Substitutions in a nanobody against a Pseudomonas antirepressor-domain protein

The target is an antirepressor protein C-terminal domain-containing protein from Pseudomonas, possibly represented here by just one domain. The site spans helical surfaces and neighbouring strands and loops, mixing charged side chains with nonpolar patches.

Target sequence: MTHKCYRRDPAVNAVTDLVTDEQMLGAFQGTNFGHDDYRGLLAQGCIKALACWHQGHTLTTILQELRLISWNKPTGKIKVTAKGRHYIWLAFKGRPGV

Starting nanobody, 125 residues: EVQLVESGGGVVQPGRSLRLSCAASGFTMLYYVVHWVRQAPGKGLEWIGNIFDDDPPNYNPSLKSLVTISRDDSTNTLYLQMNSLRAEDTAIYYCAREPAIPIHSDNILDLLEYWGKGTLVTVSS

Structure prediction before any mutation:
Amino acid sequence: MTHKCYRRDPAVNAVTDLVTDEQMLGAFQGTNFGHDDYRGLLAQGCIKALACWHQGHTLTTILQELRLISWNKPTGKIKVTAKGRHYIWLAFKGRPGV
Amino acid sequence: EVQLVESGGGVVQPGRSLRLSCAASGFTMLYYVVHWVRQAPGKGLEWIGNIFDDDPPNYNPSLKSLVTISRDDSTNTLYLQMNSLRAEDTAIYYCAREPAIPIHSDNILDLLEYWGKGTLVTVSS
């Protein structure tokens, strides 16, 4: 198993430790998703990327900008980064089914 | 506090190999794009390559056959393996980290937020 929380940054206990509110708000600047639950969009986007489900170009670009996914535009391949997988774990810890 | 500390430099004979290390603290190296850059005496900065996540490293095409970048996530350490060293490889070698949010620039060196102190490699008979 190669997926472990990295111990050299022990203050990573919440999604805001991986993507600050300032970074998130900056990445969503000028977008219109019809609501402002941006934390929900990030978590949902990472899950969709992990499941290889389609999602919009704008959200995919935001996820890449925040380094939660890696997007190889020439090949069209998308993967969730180690940061993105850590984000998912933090976003859903303590929830049933995750 | 973000900190990068290079080591492993020294005097080596031409044709030999050398591995440089960059120990990082204050951040998780796996989550950032980290680079190797060098500066030869009297010259400008030259980008060597970078690594991010589990993607294959990217290399300066002119150096690709001579260098290998790797990272050990358990020790939060970046490595530069250099082979068949030549006198023109004499330089100060730096590791450097991009900001958490990528910046667009035609010059990759403009992307670099934090730098180590550098480690000197001298290739000499």

Numbering is sequential along each chain and follows no antibody scheme. All structures and binding changes are computed predictions, not laboratory measurements. Each step alters the baseline, meaning the best design so far, in its binding loops, CDR1 to CDR3.

Step 1 is D55G, in CDR2. Calculations indicate that it disfavors complex formation. Binder Asp55 hydrogen bonds to target Ser70 and forms a salt bridge with target Lys79, whereas glycine makes no lasting contact. Losing the carboxylate is the likely cost, perhaps along with added loop flexibility.

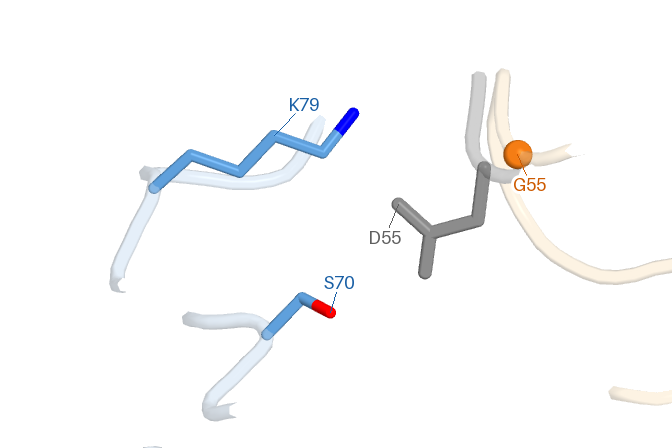
D55G beside target Ser70 and Lys79, with the old side chain gray, the new residue orange and target residues blue. The close-ups each come from a single predicted structure, whose polar contacts are dashed; some don't hold up in repeat predictions, and the text doesn't count them.

Step 2, Y31D+D55G, gives a variant predicted to associate far less readily than the baseline. In CDR1, Tyr31 lies against target Leu18, Ala82, Lys83 and His86 and hydrogen bonds to that histidine. The variant cannot be placed reliably. A short, charged aspartate probably suits this patch poorly, compounding the loss of binder Asp55.

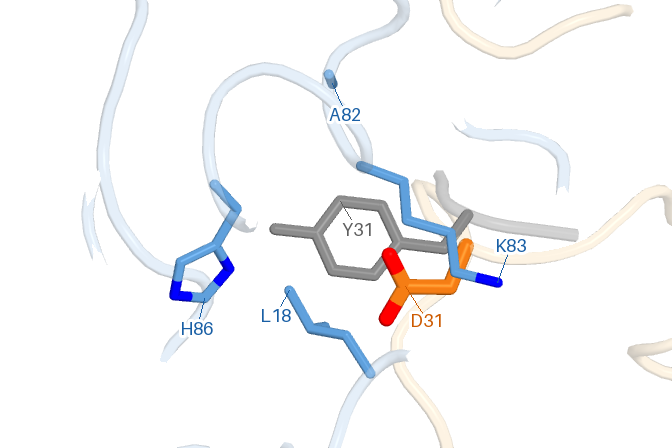
Y31D laid onto the earlier pose, with target Leu18, Ala82, Lys83 and His86.

Step 3, T28I in CDR1, makes for a better predicted binder and becomes the baseline. Threonine only grazes target Asp9, while isoleucine also brushes target Pro10 and Val12. A more hydrophobic side chain may suit these nonpolar loop residues, though such light contacts are a thin explanation.

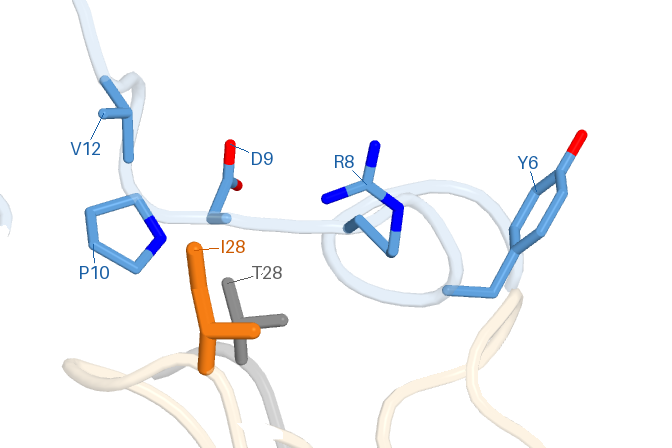
T28I near target Asp9, Pro10 and Val12.

Step 4 is I101V, in CDR3, and the modelled binder appears to bind about as tightly. Either side chain rests against target Gln23, so isoleucine's extra carbon seems dispensable. The baseline keeps Ile101.

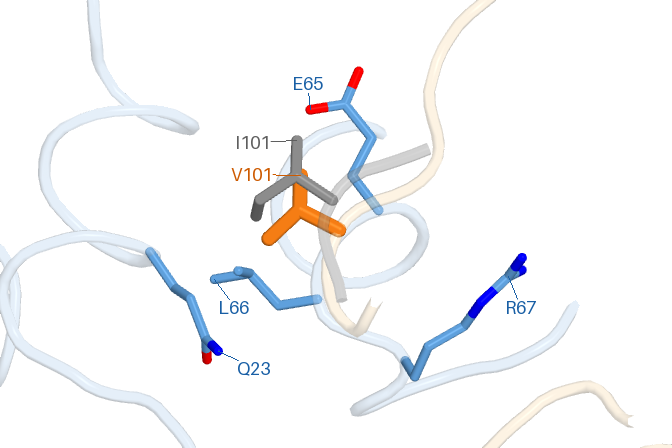
I101V with target Gln23, Glu65, Leu66 and Arg67.

Step 5 engineers Y31I+P102R into the baseline and is predicted to loosen binding greatly. The pose shifts, and binder Ile31 retains only Lys83 from tyrosine's target patch. In CDR3, Arg102 packs against target Glu65 and Arg67 as proline does, and adds a backbone-to-backbone hydrogen bond with Glu65. The backbone of binder Ala100 gains a bond to target Lys83, and binder Ile101 reaches target Leu66. Losing the tyrosine plausibly outweighs these gains.

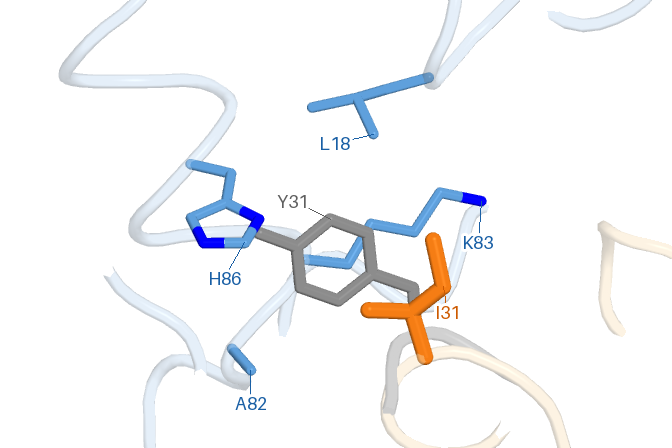
Y31I with target Leu18, Ala82, Lys83 and His86.

Step 6 is P102Y+L109F, both in CDR3. Calculations indicate that the pair favors complex formation, and both join T28I in the baseline. Binder Tyr102 keeps the packing against target Glu65 and Arg67 and adds the backbone bond with Glu65, possibly because it has the amide hydrogen that proline lacks. Binder Pro56 now meets target Pro74, and the Ala100 and Ile101 gains of step 5 recur. Binder position 109 makes no persistent contact before or after. The contacts point to Tyr102, but this step does not isolate it.

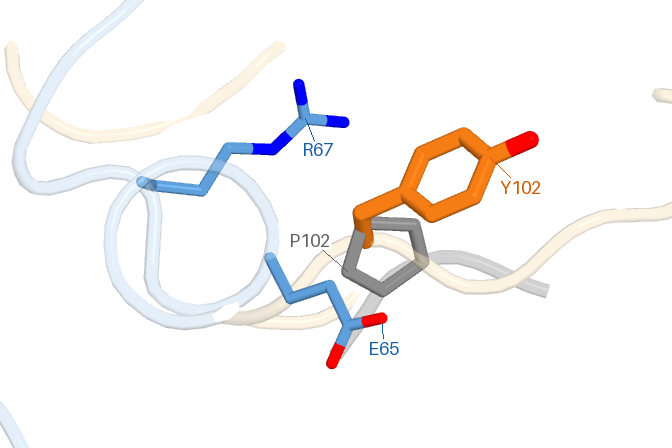
P102Y beside target Glu65 and Arg67.

Step 7, P56R in CDR2, yields a variant expected to associate far less readily. Arginine gives up target Pro74 and only skims target Asn72. In the shifted pose, binder Phe52 leaves target Arg67 and Thr81, and binder Asp55 loses its salt bridge, although the CDR3 backbone gains bonds to Arg67. Proline may help hold CDR2 in shape.

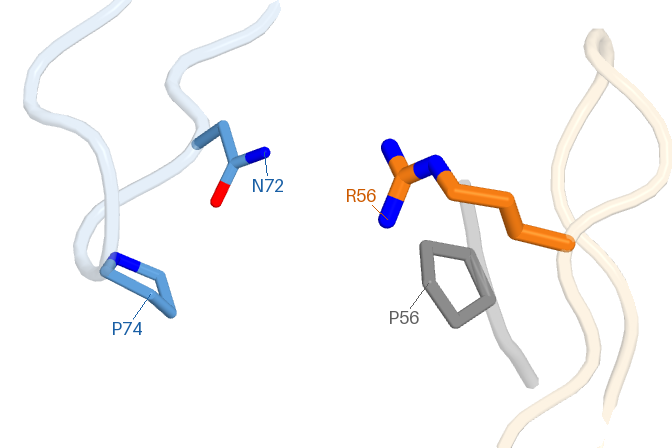
P56R near target Asn72 and Pro74.

Step 8 applies I101V to the current baseline and makes for an essentially unchanged binder in the prediction. Valine, like isoleucine, contacts target Gln23 and Leu66. The backbone bond from binder Ala100 to target Lys83 disappears at no evident cost. Ile101 stays.

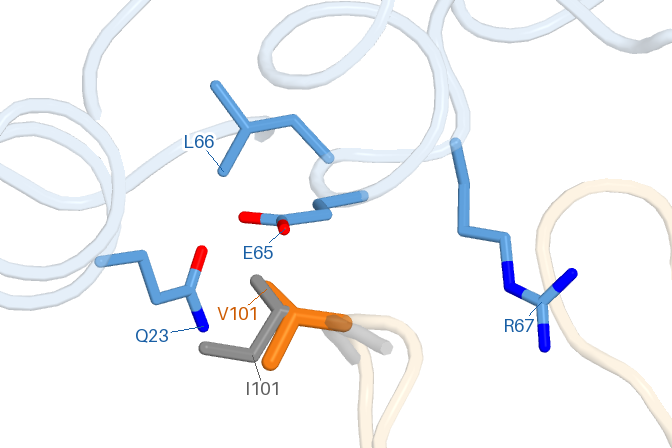
I101V among target Gln23, Glu65, Leu66 and Arg67.

Step 9 is D53V+Y102Q, and the modelled binder appears to bind far less tightly. No dependable pose emerges. In the baseline, Asp53 of CDR2 forms a salt bridge with target Lys79, sits against target Thr81 and hydrogen bonds to the backbone of target Ala82. Valine cannot supply those polar interactions, which makes it the likelier cause, though glutamine may contribute.

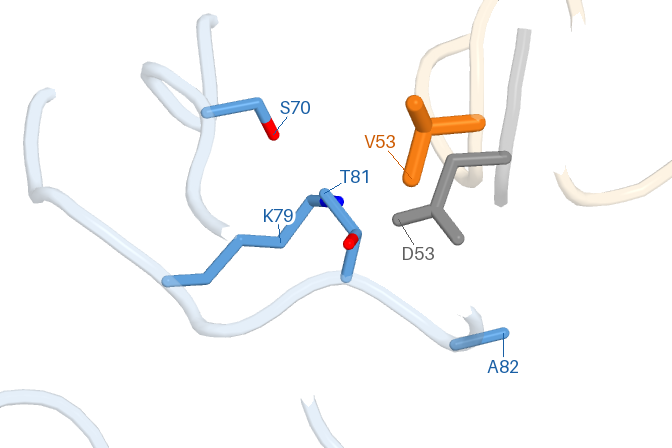
D53V laid onto the earlier pose, with target Lys79, Thr81 and Ala82.

Step 10 builds F52W into CDR2 and roughly preserves predicted binding. Tryptophan keeps phenylalanine's packing against target Arg67 and Thr81 and extends to target Ser70, while binder Pro56 leaves target Pro74. The larger ring seems to fit without net benefit, so Phe52 stays.

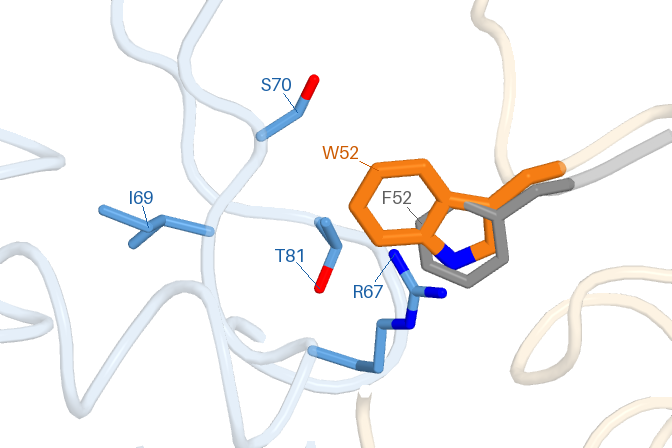
F52W with target Arg67, Ile69, Ser70 and Thr81.

Step 11 is V33N+A100Y, in CDR1 and CDR3. Calculations indicate that it strongly disfavors complex formation. Binder position 33 only grazes target Arg67 either way. Binder Tyr100 leans on target Gln23, and its backbone bonds to target Arg67 instead of Lys83. The pose shifts, moving binder Ile101 from target Gln23 and Leu66 to Glu65. The bulky ring may displace its neighbour, but neither substitution is tested alone.

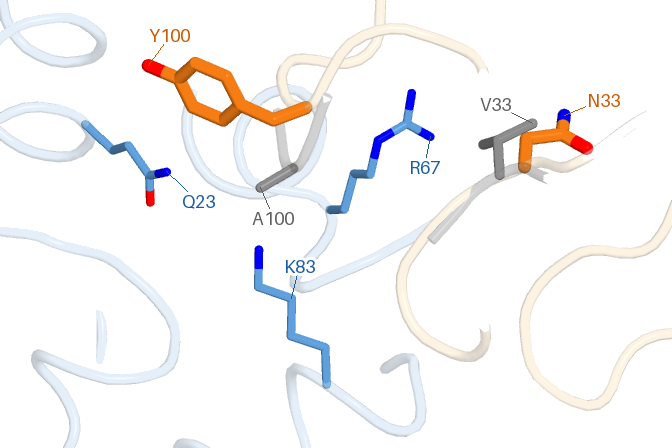
V33N+A100Y with target Gln23, Arg67 and Lys83.

Step 12, Y31K+P56F, produces a variant predicted to associate far less readily. The nanobody adopts a different pose. Its Lys31 abandons tyrosine's patch for target Ala27, Gln29, Thr31 and Thr58 and a salt bridge with target Glu65. Its Phe56 contacts target Lys73 as well as Pro74. These new contacts apparently cannot replace the original arrangement.

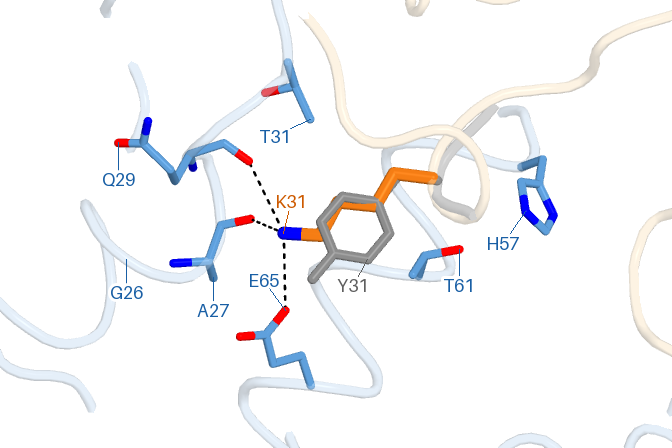
Y31K with the old binder laid onto the new pose, near target Ala27, Gln29, Thr31 and Glu65.

Step 13, Y31L, makes for a far worse predicted binder. The variant has no trustworthy placement on the target. This single substitution isolates binder Tyr31 and suggests that hydrophobicity alone is insufficient: leucine lacks both the broad ring that covers the helical patch and a hydroxyl for bonding to target His86.

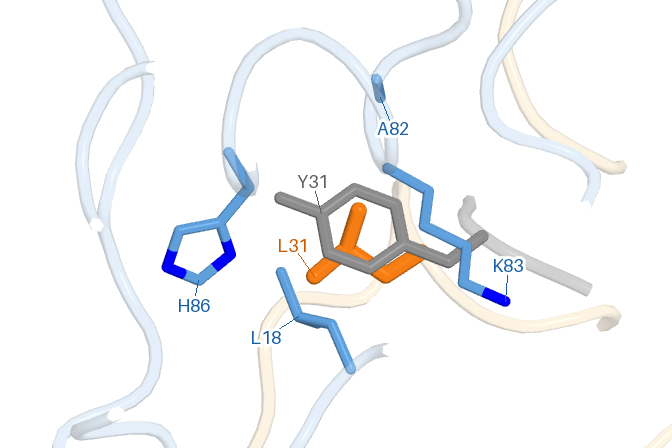
Y31L with target Leu18, Ala82, Lys83 and His86.

Step 14 is F52T, and the modelled binder appears to bind less tightly. Threonine loses the ring's contacts with target Arg67 and Thr81. The pose shifts, binder Asp54 pairs with target Arg85, and CDR3 trades contacts with target Lys83 and Leu66 for backbone bonds to Arg67. Since tryptophan is tolerated, this position probably needs a large, flat side chain.

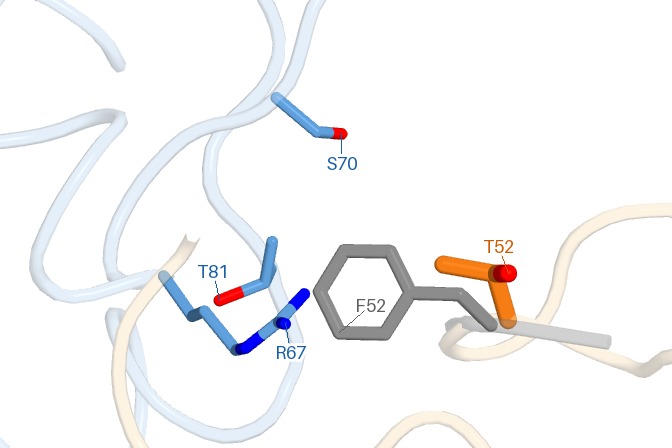
F52T beside target Arg67, Ser70 and Thr81.

Step 15 introduces I28T+Y102P and is predicted to loosen binding greatly. Binder Thr28 rests against target Arg7 instead of brushing Pro10 and Val12. Binder Pro102 keeps its packing but loses the backbone bond with target Glu65, and binder Ala100 loses its bond to target Lys83. Only L109F now differs from the start, so it appears unable to sustain the gains alone.

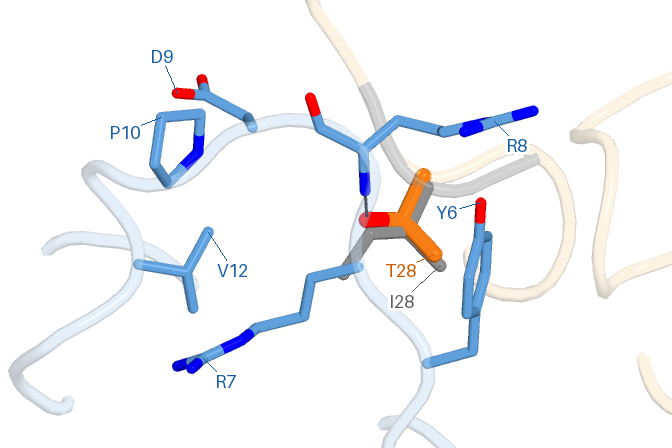
I28T near target Arg7, Asp9, Pro10 and Val12.

Step 16 is I28W+Y31D, both in CDR1. Calculations indicate that it strongly disfavors complex formation. The pose is too uncertain to read new contacts. Removing binder Tyr31 from its patch could account for the result, so the effect of tryptophan beside target Pro10 and Val12 remains unknown.

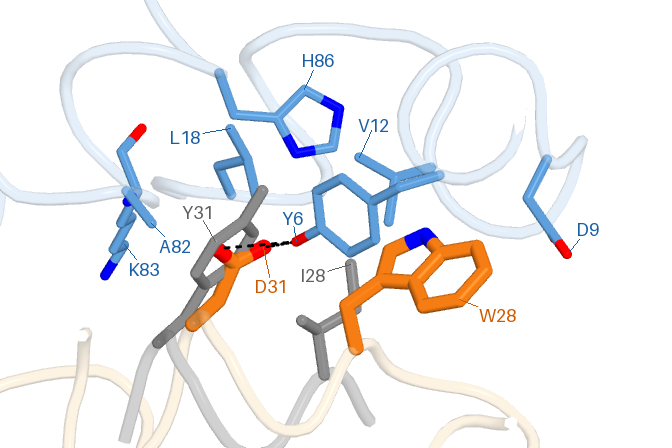
I28W+Y31D with target Asp9, Val12, Leu18, Ala82, Lys83 and His86.

Step 17, Y102V, gives a variant expected to associate about as readily as the baseline. Valine retains the packing against target Glu65 and Arg67 and the backbone bond with Glu65, although binder Pro56 leaves target Pro74. The backbone therefore seems to matter more here than the ring. Tyr102 stays.

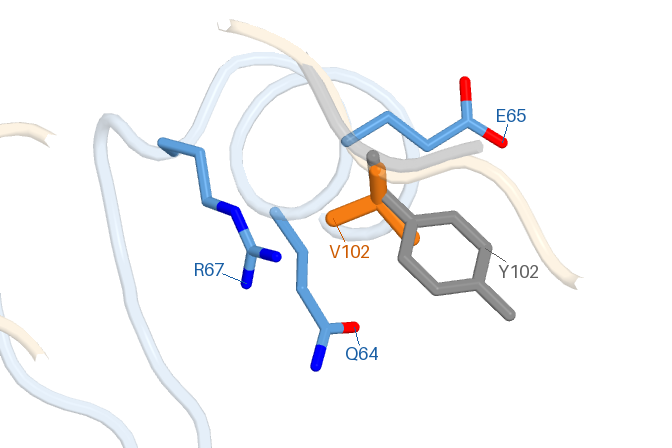
Y102V with target Gln64, Glu65 and Arg67.

Step 18, D54E+A100S, makes for a binder of about the same predicted strength and is not carried forward. In CDR2, the salt bridge from Asp54 to target Lys79 fades to a glancing contact. Binder Ser100 keeps the backbone bond to target Lys83 and adds a hydrogen bond to target Gln23, while the contact with target Pro74 lapses. The changes may cancel, or each may matter little.

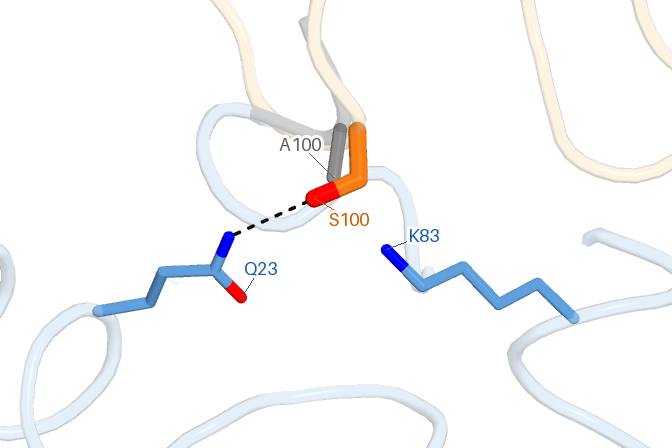
A100S beside target Gln23 and Lys83.

Step 19 is G26S+D53E, and the modelled binder appears to bind less tightly. In CDR1, position 26 only skims target Pro10 either way. Binder Glu53 packs against target Thr81 and Ala82 and keeps the bond to the Ala82 backbone, but loses the salt bridge with target Lys79. The contact with target Pro74 also goes. Glutamate's extra length may misplace the charge, though a cost from serine is not excluded.

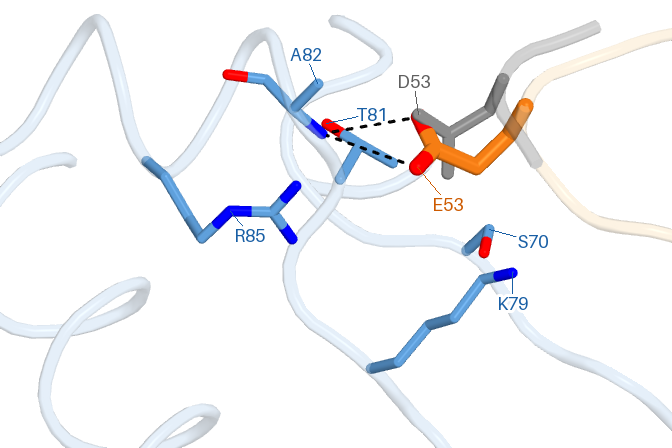
D53E with target Lys79, Thr81 and Ala82.

The best design overall is T28I+P102Y+L109F, reached in step 6. It is predicted to bind far better than the starting nanobody, with moderate confidence in the modelled interface.

Final sequence: EVQLVESGGGVVQPGRSLRLSCAASGFIMLYYVVHWVRQAPGKGLEWIGNIFDDDPPNYNPSLKSLVTISRDDSTNTLYLQMNSLRAEDTAIYYCAREPAIYIHSDNIFDLLEYWGKGTLVTVSS

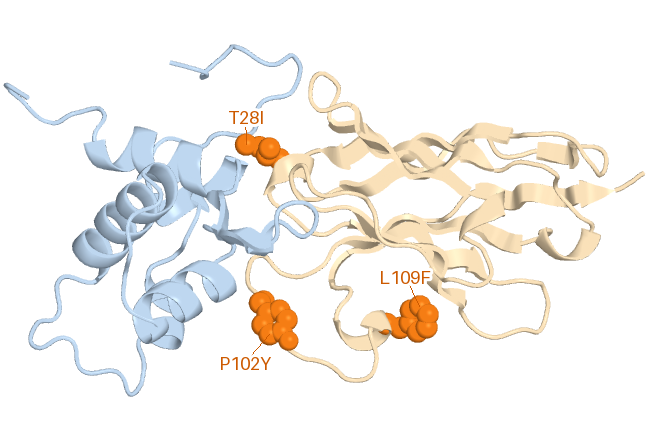
The final complex, with the target pale blue, the binder pale orange and side chains that differ from the start as orange spheres.

Against this target, the predictions most clearly favor tyrosine at binder position 31, covering target Leu18, Ala82, Lys83 and His86. Every variant replacing it, whether with an aliphatic or a charged residue, fares far worse. In CDR2 they favor an aromatic ring at 52 against target Arg67 and Thr81, and aspartates at 55 and probably 53 facing target Lys79, with more latitude at 54. Proline is preferred at binder position 56, perhaps for loop shape, since its contact with target Pro74 can lapse without penalty.

In CDR3 the predictions favor a small residue at 100, isoleucine or valine at 101, and a residue at 102, such as tyrosine or valine, whose backbone can bond with target Glu65. Isoleucine at binder position 28 helps at the edge of the site. Binder Leu30 against target Ala82 and the salt bridge from binder Glu98 to target Arg67 appear in both the starting and final models but are untested. The predictions argue against threonine at 52, glycine at 55 and arginine at 56. Less certainly, because the evidence comes from paired substitutions, they also argue against replacing Asp53, adding bulk at 100 or restoring proline at 102.